Design review of a minibinder against an iron-sulfur cluster assembly accessory protein

The binder covers a surface made mostly of β-strands, bordered by helix and loops, on an iron-sulfur cluster assembly accessory protein from Chloroflexota. All structures and binding effects described here come from computation, and none is an experimental result.

Target sequence: MTTPIQTQAVLLTPAAAEIVRGLLQQRELDPTYALRVYVAGQSCSGLQYGMALDNKPSETDAAFESEGLKVLVDNQSLQFMAGAKIDYIDDERGKGFLFENPNVPPACSCESGTCGSSEN

Starting binder, 89 residues: HHHLLQKYYYQLLKFLKMKKNPRKALRLLRRAQRYLNRRLRYYRRRARRARRYRRRYTVAASMIVDYEDDDGNKTTILLFLYMNIPIPQ

Here is the predicted structure of the unmutated complex.
């Protein structure tokens, strides 16, 4: 068996990985658990994502390793999020995961009358 | 009243492995949605008060949920809700 054609990975920043590792340890989940990430839909604001801790991968899932964690992405979601990076913030802006996705269509952004500007 | 979790429902049934208990799964998701919406509103107000510089950014909230799946295994999921909010200058 040869490896399939290389696909851009879905990766975690160290900050995001530390949060996920903490959840696994707090829940005493064994190393077979992975972070499942998926695309649930699209909106004017961009792609809508979800995540879960999952220990039962499908044979069609893409699996990536990042920061010592396994990341699972189903083949449909991967079409939209290959190459995405998942970050975590905890500051005045909020508390949660952020997705940086090179494949995301520009969000509908209108600022100071300059509609049509793209921003990540 | 539609919400992000209603759009996710069928996808989450697949990943939650609760196909044998769809009513329980829906109850779980509705409870999580209410909690996450309250948290998101709180962070949205804080972000408006704390920042004057214009930047598009995501305000997010997450919740840990434990349950027993269709196979009897204890399973943990991380549900989250986010929105992109332009921060006024």
């Amino acid at each position: 068996m040869t490896t399939p054609i290389q696909t851009q990975a879905v990766l975690l920043t160290p900050a995001a990985a530390e949060i996920v590792r903490g959840l696994l340890q707090q829940r005493e989940l064994d190393p077979t658990y992975a972070l499942r990430v998926y695309v649930a839909g699209q909106s004017c604001s961009g792609l809508q994502y979800g995540m879960a801790l999952d220990n039962k991968p499908s044979e069609t899932d893409a699996a990536f390793e990042s920061e010592g964690l396994k990341v699972l992405v189903d083949n449909q979601s991967l079409q939209f999020m290959a190459g995405a990076k998942i970050d975590y913030i905890d500051d005045e802006r909020g508390k949660g995961f952020l997705f940086e996705n090179p494949n995301v269509p520009p969000a509908c952004s209108c600022e100071s009358g300059t509609c049509g500007s793209s921003e990540n | 009243h539609h919400h992000l979790l209603q759009k996710y429902y069928y996808q989450l049934l697949k990943f939650l492995k609760m196909k044998k208990n769809p009513r329980k799964a829906l109850r779980l998701l509705r409870r999580a949605q209410r909690y996450l919406n309250r948290r998101l509103r709180y962070y949205r107000r804080r972000a408006r008060r704390a920042r004057r510089y214009r930047r598009r950014y995501t305000v997010a909230a997450s919740m840990i949920v434990d349950y027993e799946d269709d196979d009897g295994n204890k399973t943990t999921i991380l549900l989250f809700l986010y929105m992109n909010i332009p921060i006024p200058q």

The binder has two helices followed by two strands. At the start, its first helix lies against target Tyr38, Ala40 and Gln48. Its first strand runs past target Arg93, Lys95 and Leu98 toward Leu23 and Arg27, and its second follows the target from Leu53 to Tyr49. Each mutant changes the binder and is compared with the baseline, the best design up to that point.

Benchmarked against the baseline, D66E ranks lower for predicted binding. Binder Asp66, in the first strand, forms a salt bridge with target Arg27, whereas the mutant has no reliable docked position. Glutamate keeps the charge but adds a methylene, so reach may matter here, though there is no dependable structure to confirm it.

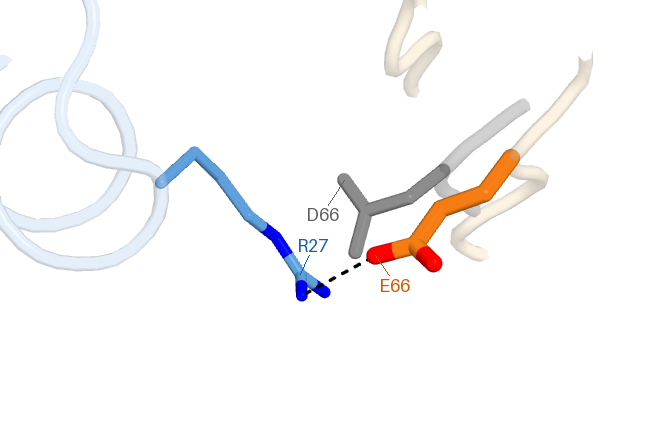
D66E beside target Arg27, with the old side chain gray, the new one orange and target residues blue. Throughout, dashed lines are the polar contacts of just the one model drawn; only those that persist from model to model count as bonds in the text.

For the K17Q and D69I mutant, predicted affinity falls. Binder Lys17 in the first helix and Asp69 in the first strand only graze target Lys56, and the mutant cannot be placed with confidence. Losing an acid near that lysine could be costly, but the two changes cannot be separated.

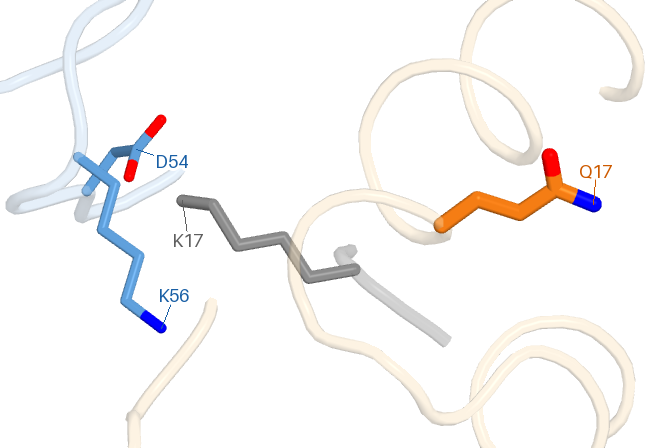
K17Q with target Asp54 and Lys56.

With T76H and Y82L engineered into the binder, the target is expected to find it a looser partner. In the second strand, binder Thr76 rests on target Arg27 and Leu53 and pairs with the Leu53 backbone, while binder Tyr82 lies against target Tyr49. The mutant's placement is uncertain. Histidine may fit poorly at 76, or the aromatic ring may be missed at 82.

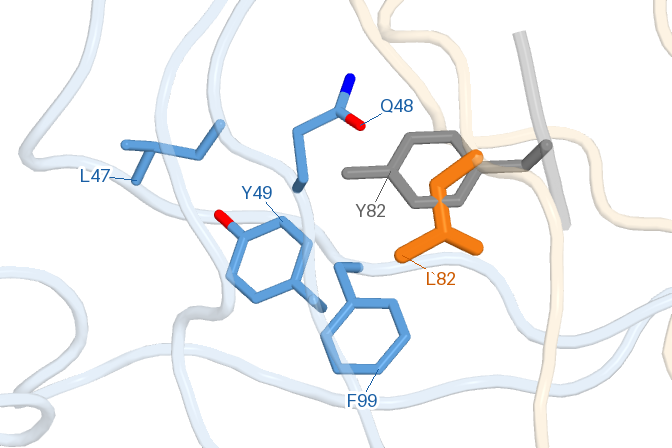
Y82L with target Leu47, Gln48, Tyr49 and Phe99.

The predicted binding verdict on H2N with T76V is an improvement, and both changes enter the baseline. Binder position 2 has no lasting target contact either way. Val76 keeps the threonine's contacts with target Arg27 and Leu53, backbone hydrogen bond included. Valine has a similar shape, favors strands and is less polar, which plausibly suits Leu53, though its effect is not isolated. Elsewhere, binder Lys7 gains contact with target Gly41, and binder Gln11 with target Tyr38 and Val39.

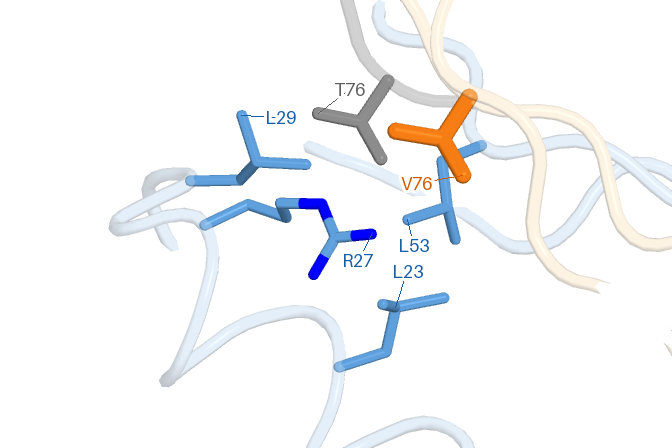
T76V with target Leu23, Arg27, Leu29 and Leu53.

Built from this baseline, Y8L is modelled as the stronger binder and is kept. Binder Tyr8, in the first helix, lies against target Ala40 and Tyr49 and hydrogen-bonds to the Tyr49 backbone, whereas leucine makes no persistent contact. The binder shifts and gives up the contacts just gained at Lys7 and Gln11. Instead, its Gln11 backbone bonds to target Tyr38 and its Lys14 settles on target Tyr38 and Ala40. Removing the large ring may let the helix seat better.

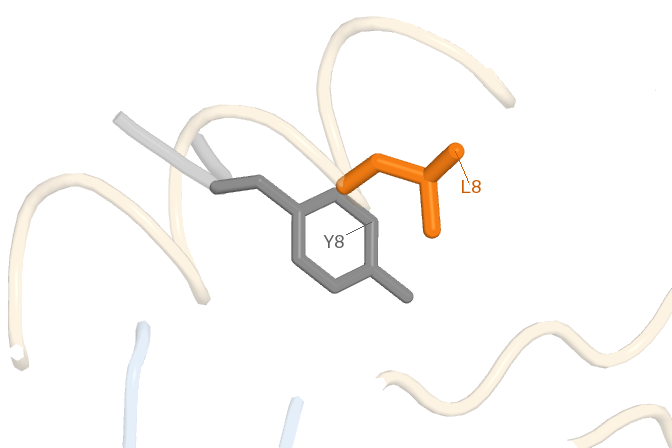
Y8L, with the old binder laid onto the new pose and no target residue close enough to draw.

When S62V is introduced, the complex is predicted to be weaker. Binder Ser62, in the first strand, lightly touches target Lys95, Gly96 and Phe97, while valine brushes only Phe97. Binder Lys14 gains a hydrogen bond to target Gln76, but binder Tyr82 loses one to the target Phe97 backbone. A branched side chain may sit less easily against this stretch.

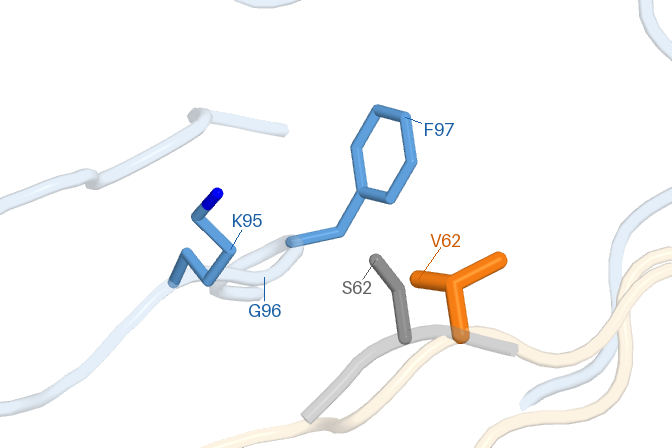
S62V with target Lys95, Gly96 and Phe97.

Q11V ranks below the baseline for predicted binding. Binder Gln11 lies against target Ala40 and Tyr49. Valine keeps Ala40 and the backbone bond to target Tyr38, and adds packing on that ring, but no longer reaches Tyr49. New contacts elsewhere, including binder Ile64 on target Leu23, do not compensate. A short, β-branched residue probably offers too little reach and is less comfortable in a helix.

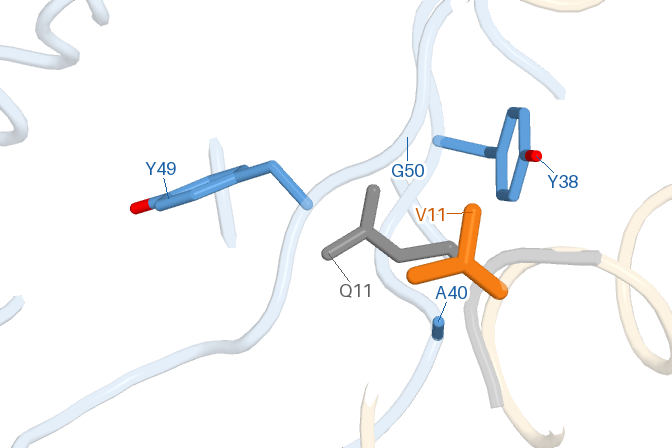
Q11V with target Tyr38, Ala40, Tyr49 and Gly50.

For D69E with F80Q, computed affinity rises, and both changes are carried forward. Binder Asp69 has no lasting contact, but the longer glutamate forms a salt bridge with target Lys56. In the second strand, binder Phe80 lies among target Tyr49, Gly50, Met51, Phe97 and Phe99. Glutamine trades much of that packing for a hydrogen bond to the Phe97 backbone. As the binder shifts, its Asn73 bonds to target Asn55, and its Lys19 leaves both the like charge of target Arg36 and a bond to the target Lys56 backbone. Better polar pairing may explain the gain, but neither change can take the credit alone.

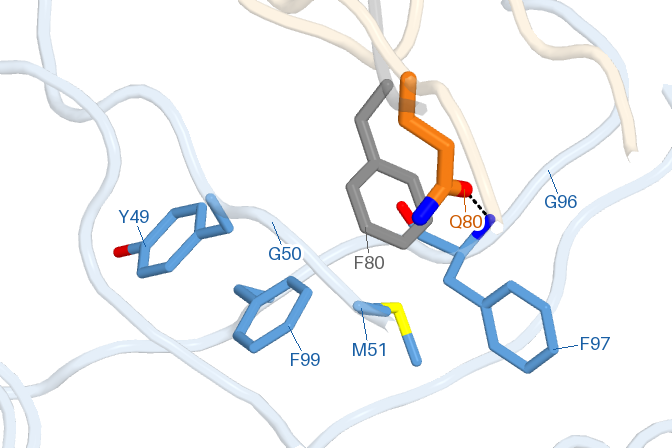
F80Q with target Tyr49, Gly50, Met51, Gly96, Phe97 and Phe99.

With L4F and M83Q, the binder is expected to be a looser partner. Neither position holds a target contact before or after. The binder nevertheless shifts, gaining contacts with target Arg93 and Ala52 while its Gln11 leaves target Ala40 and its Val76 leaves target Arg27. The effect appears indirect, and the contacts do not reveal its cause.

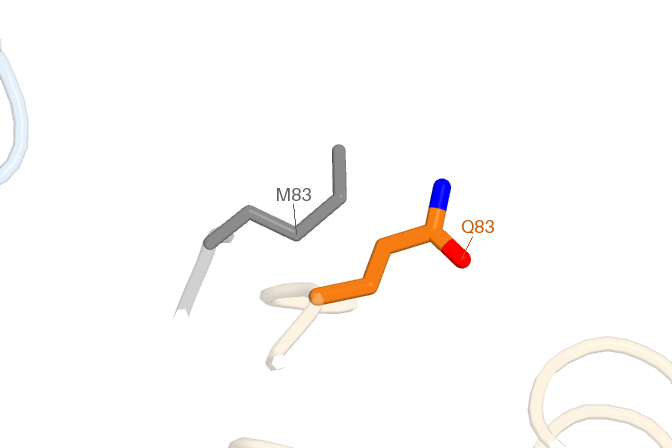
M83Q, with no target residue close enough to draw.

The modelled verdict on R55Y is that binding worsens. Binder Arg55, in the first strand, has no stable contact, while the new tyrosine and its neighbor Tyr57 both pack against target Arg93. Farther along, binder Asp66 and Val76 lose their packing with target Arg27. The local gain may come at the expense of that other end of the interface.

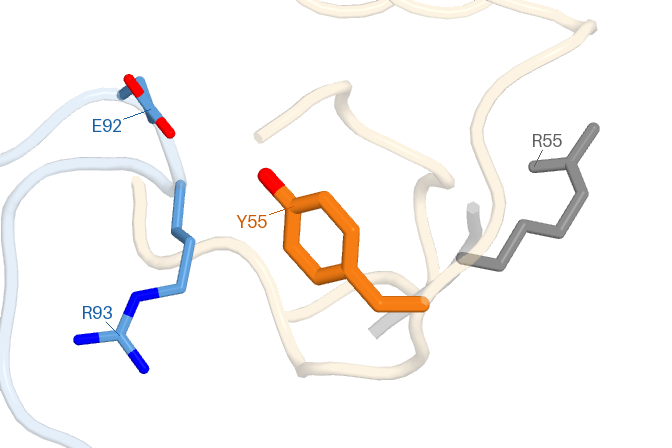
R55Y with target Glu92 and Arg93, the old binder laid onto the new pose.

The L4F and R56G mutant is predicted to be much the weaker binder. Position 4 again stays clear of the target. Glycine removes the like-charge approach of binder Arg56 to target Arg93, and binder Ala60 gains a backbone bond to Arg93, so the contacts do not explain the loss. Glycine may loosen the strand, although L4F, present in both this mutant and an earlier losing one, could contribute.

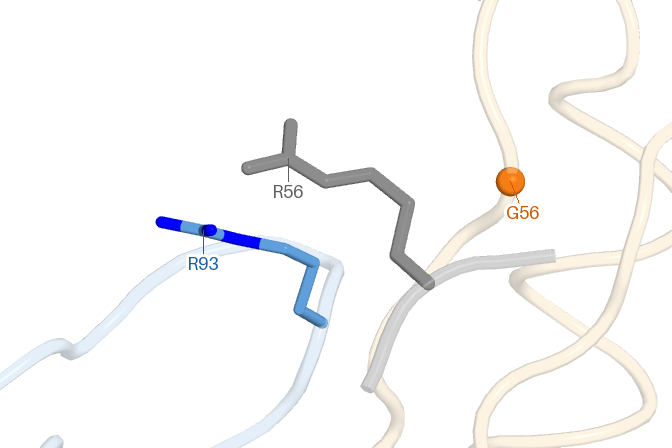
R56G beside target Arg93.

When Y57N is introduced, the modelled complex is far weaker. Binder Tyr57 lies against target Ser45 and Gly46 and hydrogen-bonds to target Gln48 and the Leu47 backbone. Asparagine only skims target Ser45 and Arg93. Although binder Val59 gains contacts with target Arg93 and Lys95, the small amide apparently cannot replace the ring's surface and reach.

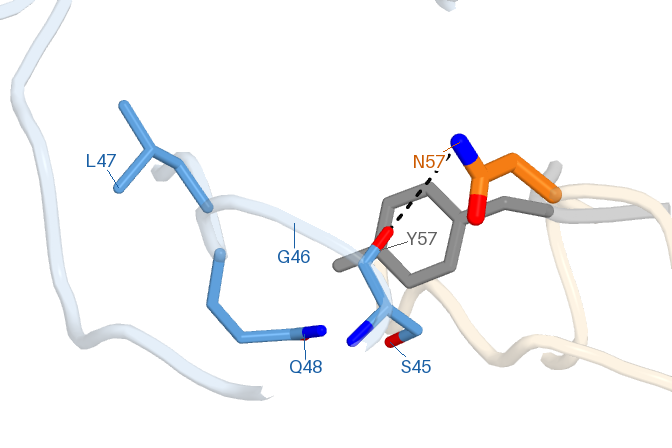
Y57N with target Ser45, Gly46, Leu47 and Gln48.

Against the baseline, Q11T with I64V ranks lower for predicted binding. Binder Gln11 packs against target Ala40, whereas threonine merely grazes Ala40 and Tyr38. Binder Ile64 rests on target Leu23, which the shorter valine no longer reaches, only brushing target Arg27. Either shortening could be responsible, and the result agrees with Q11V in disfavoring β-branching at 11.

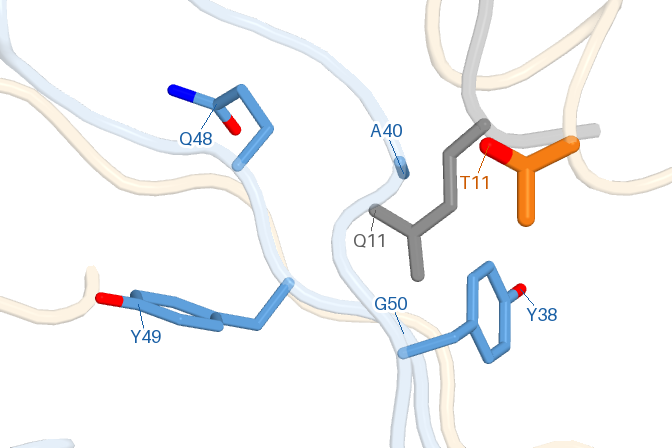
Q11T with target Tyr38, Ala40, Gln48, Tyr49 and Gly50.

For L78H, predicted affinity falls sharply. Binder Leu78, in the second strand, packs against target Met51 and pairs with its backbone. Histidine keeps both interactions and adds target Phe97, while the binder shifts. No lost contact accounts for the drop, but a polar ring is probably a poor fit among these hydrophobic side chains.

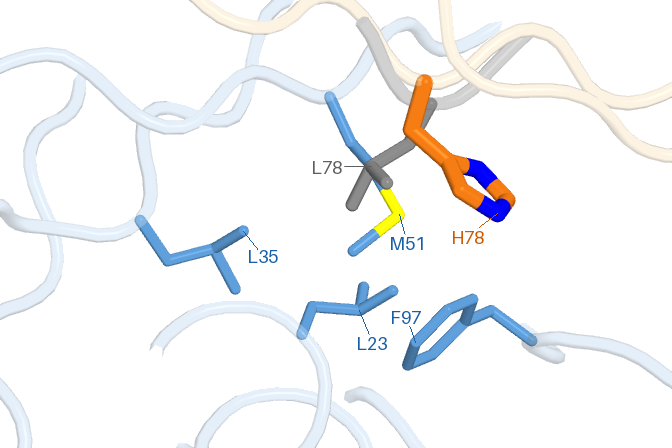
L78H with target Leu23, Leu35, Met51 and Phe97.

With K7N, the target is expected to find the binder a tighter partner, and this mutant becomes the baseline. Binder Lys7, in the first helix, only packs against target Gln48. Asparagine keeps that contact and adds a hydrogen bond, as suits a pair of amides. Binder Val59 also gains packing and a backbone bond with target Lys95. These gains seem to outweigh the lost contacts of binder Val76 with target Arg27 and binder Tyr82 with target Phe97.

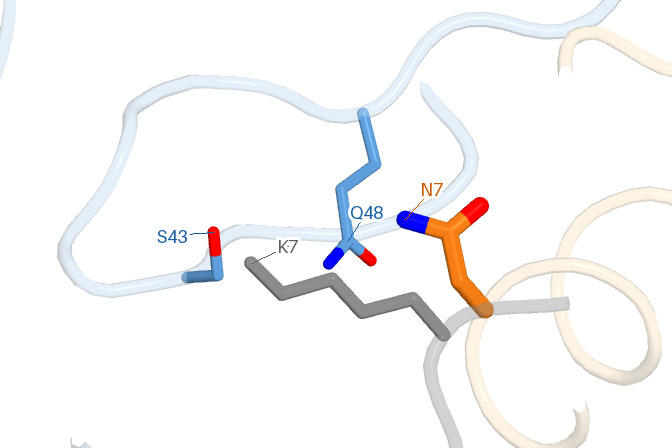
K7N with target Ser43 and Gln48.

The computed verdict on Y57E is that binding worsens greatly. In this baseline, binder Tyr57 rests on target Ser45, while glutamate only grazes target Arg93, forming no salt bridge. Binder Arg46 and Thr58 lose hydrogen bonds to the backbone of target Glu92 and Arg93, and binder Val59 leaves target Ile89. Some packing appears elsewhere, but as with Y57N, the aromatic ring seems hard to replace.

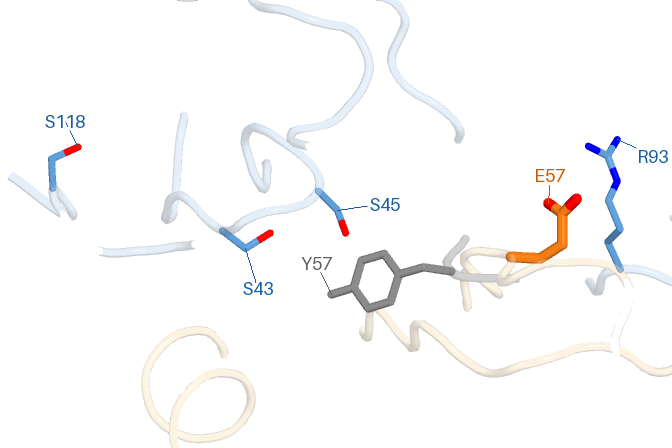
Y57E with target Ser43, Ser45, Arg93 and Ser118.

Built from the same baseline, N73H is modelled as a far weaker binder. Binder Asn73, in the second strand, hydrogen-bonds to target Asn55 and lies against target Lys56, and histidine does both too. The losses are in the first helix, where binder Phe15 and Met18 leave target Arg36, and Met18 also leaves target Asp74. The larger ring may disturb how the helix sits, though the local contacts do not show how.

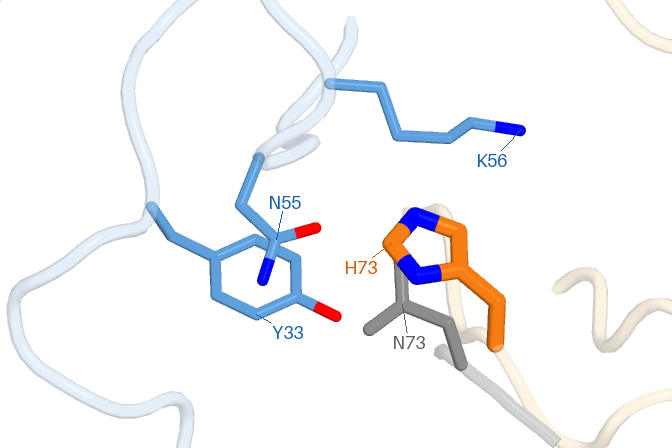
N73H with target Tyr33, Asn55 and Lys56.

When K74L and I77Y are introduced, the predicted complex is much weaker. The backbone of binder Lys74 bonds to target Tyr33, and binder Ile77 lightly touches target Tyr38, Met51 and Ala52. In the mutant, Tyr77 has no lasting contact, while Leu74 packs on target Arg27 and Leu53 and pairs with the Leu53 backbone, a role earlier held by position 76. This suggests the strand slips by two residues, though either change could drive it. Binder Gln11 also loses its hold on target Tyr38, Ala40 and Tyr49.

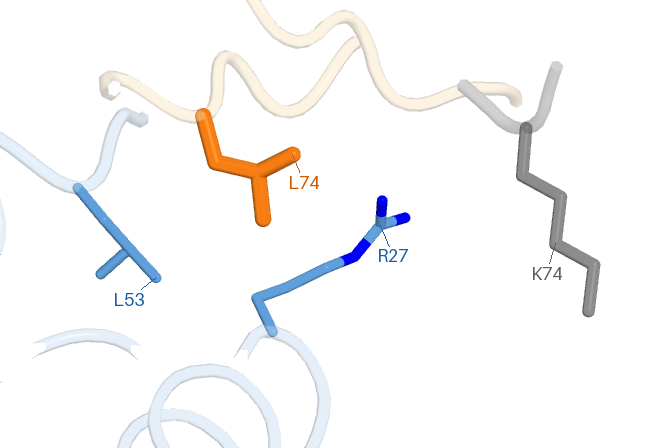
K74L with target Arg27 and Leu53, the old binder laid onto the new pose.

The best design overall is the K7N mutant, which also carries H2N, Y8L, D69E, T76V and F80Q. It ranks far above the starting binder for predicted binding, and its interface is modelled with confidence.

Final binder: HNHLLQNLYYQLLKFLKMKKNPRKALRLLRRAQRYLNRRLRYYRRRARRARRYRRRYTVAASMIVDYEEDDGNKTVILLQLYMNIPIPQ

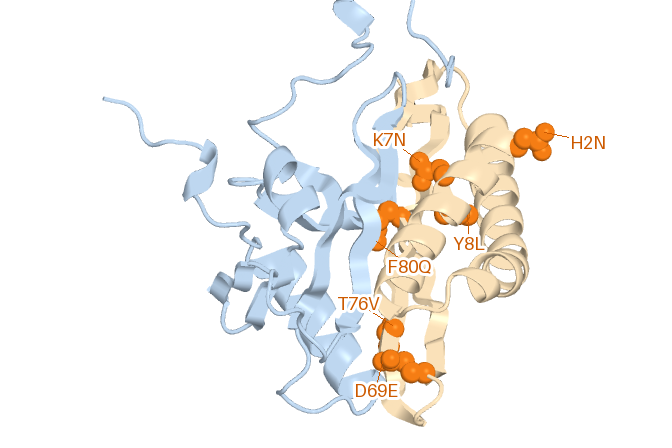
The final complex, with the target pale blue, the binder pale orange and side chains that differ from the start as orange spheres.

The predictions favor a binder that pairs its backbone with two stretches of this target: binder Val76 and Leu78 with target Leu53 and Met51, and binder Val59, Ala61 and Ser62 with target Lys95. Aliphatic side chains suit binder positions 64, 76 and 78, against target Leu23, Leu53 and Met51, with leucine strongly preferred to histidine at 78. Position 57 favors tyrosine beside target Ser45, and position 62 favors the small serine.

Around this core, the predictions favor polar residues of the appropriate length. Binder Asp66 pairs with target Arg27, Asn73 with target Asn55, and Asn7 with target Gln48. Binder Glu69 and Asp71 meet target Lys56, and Gln80 bonds to the target Phe97 backbone, although Glu69 and Gln80 are supported only as a pair. In the first helix, leucine is preferred to tyrosine at 8, and binder Gln11, Lys14, Phe15 and Met18 cover the patch around target Arg36, Tyr38 and Ala40.

The predictions argue against β-branched residues at binder positions 11 and 62, a longer acid at 66, histidine at 73 or 78, and loss of the ring at 57. They also suggest caution with glycine at 56 and with hydrophobic changes that could shift the second strand's register. An added contact is not enough by itself, since several mutants gain one and are still predicted to bind less well.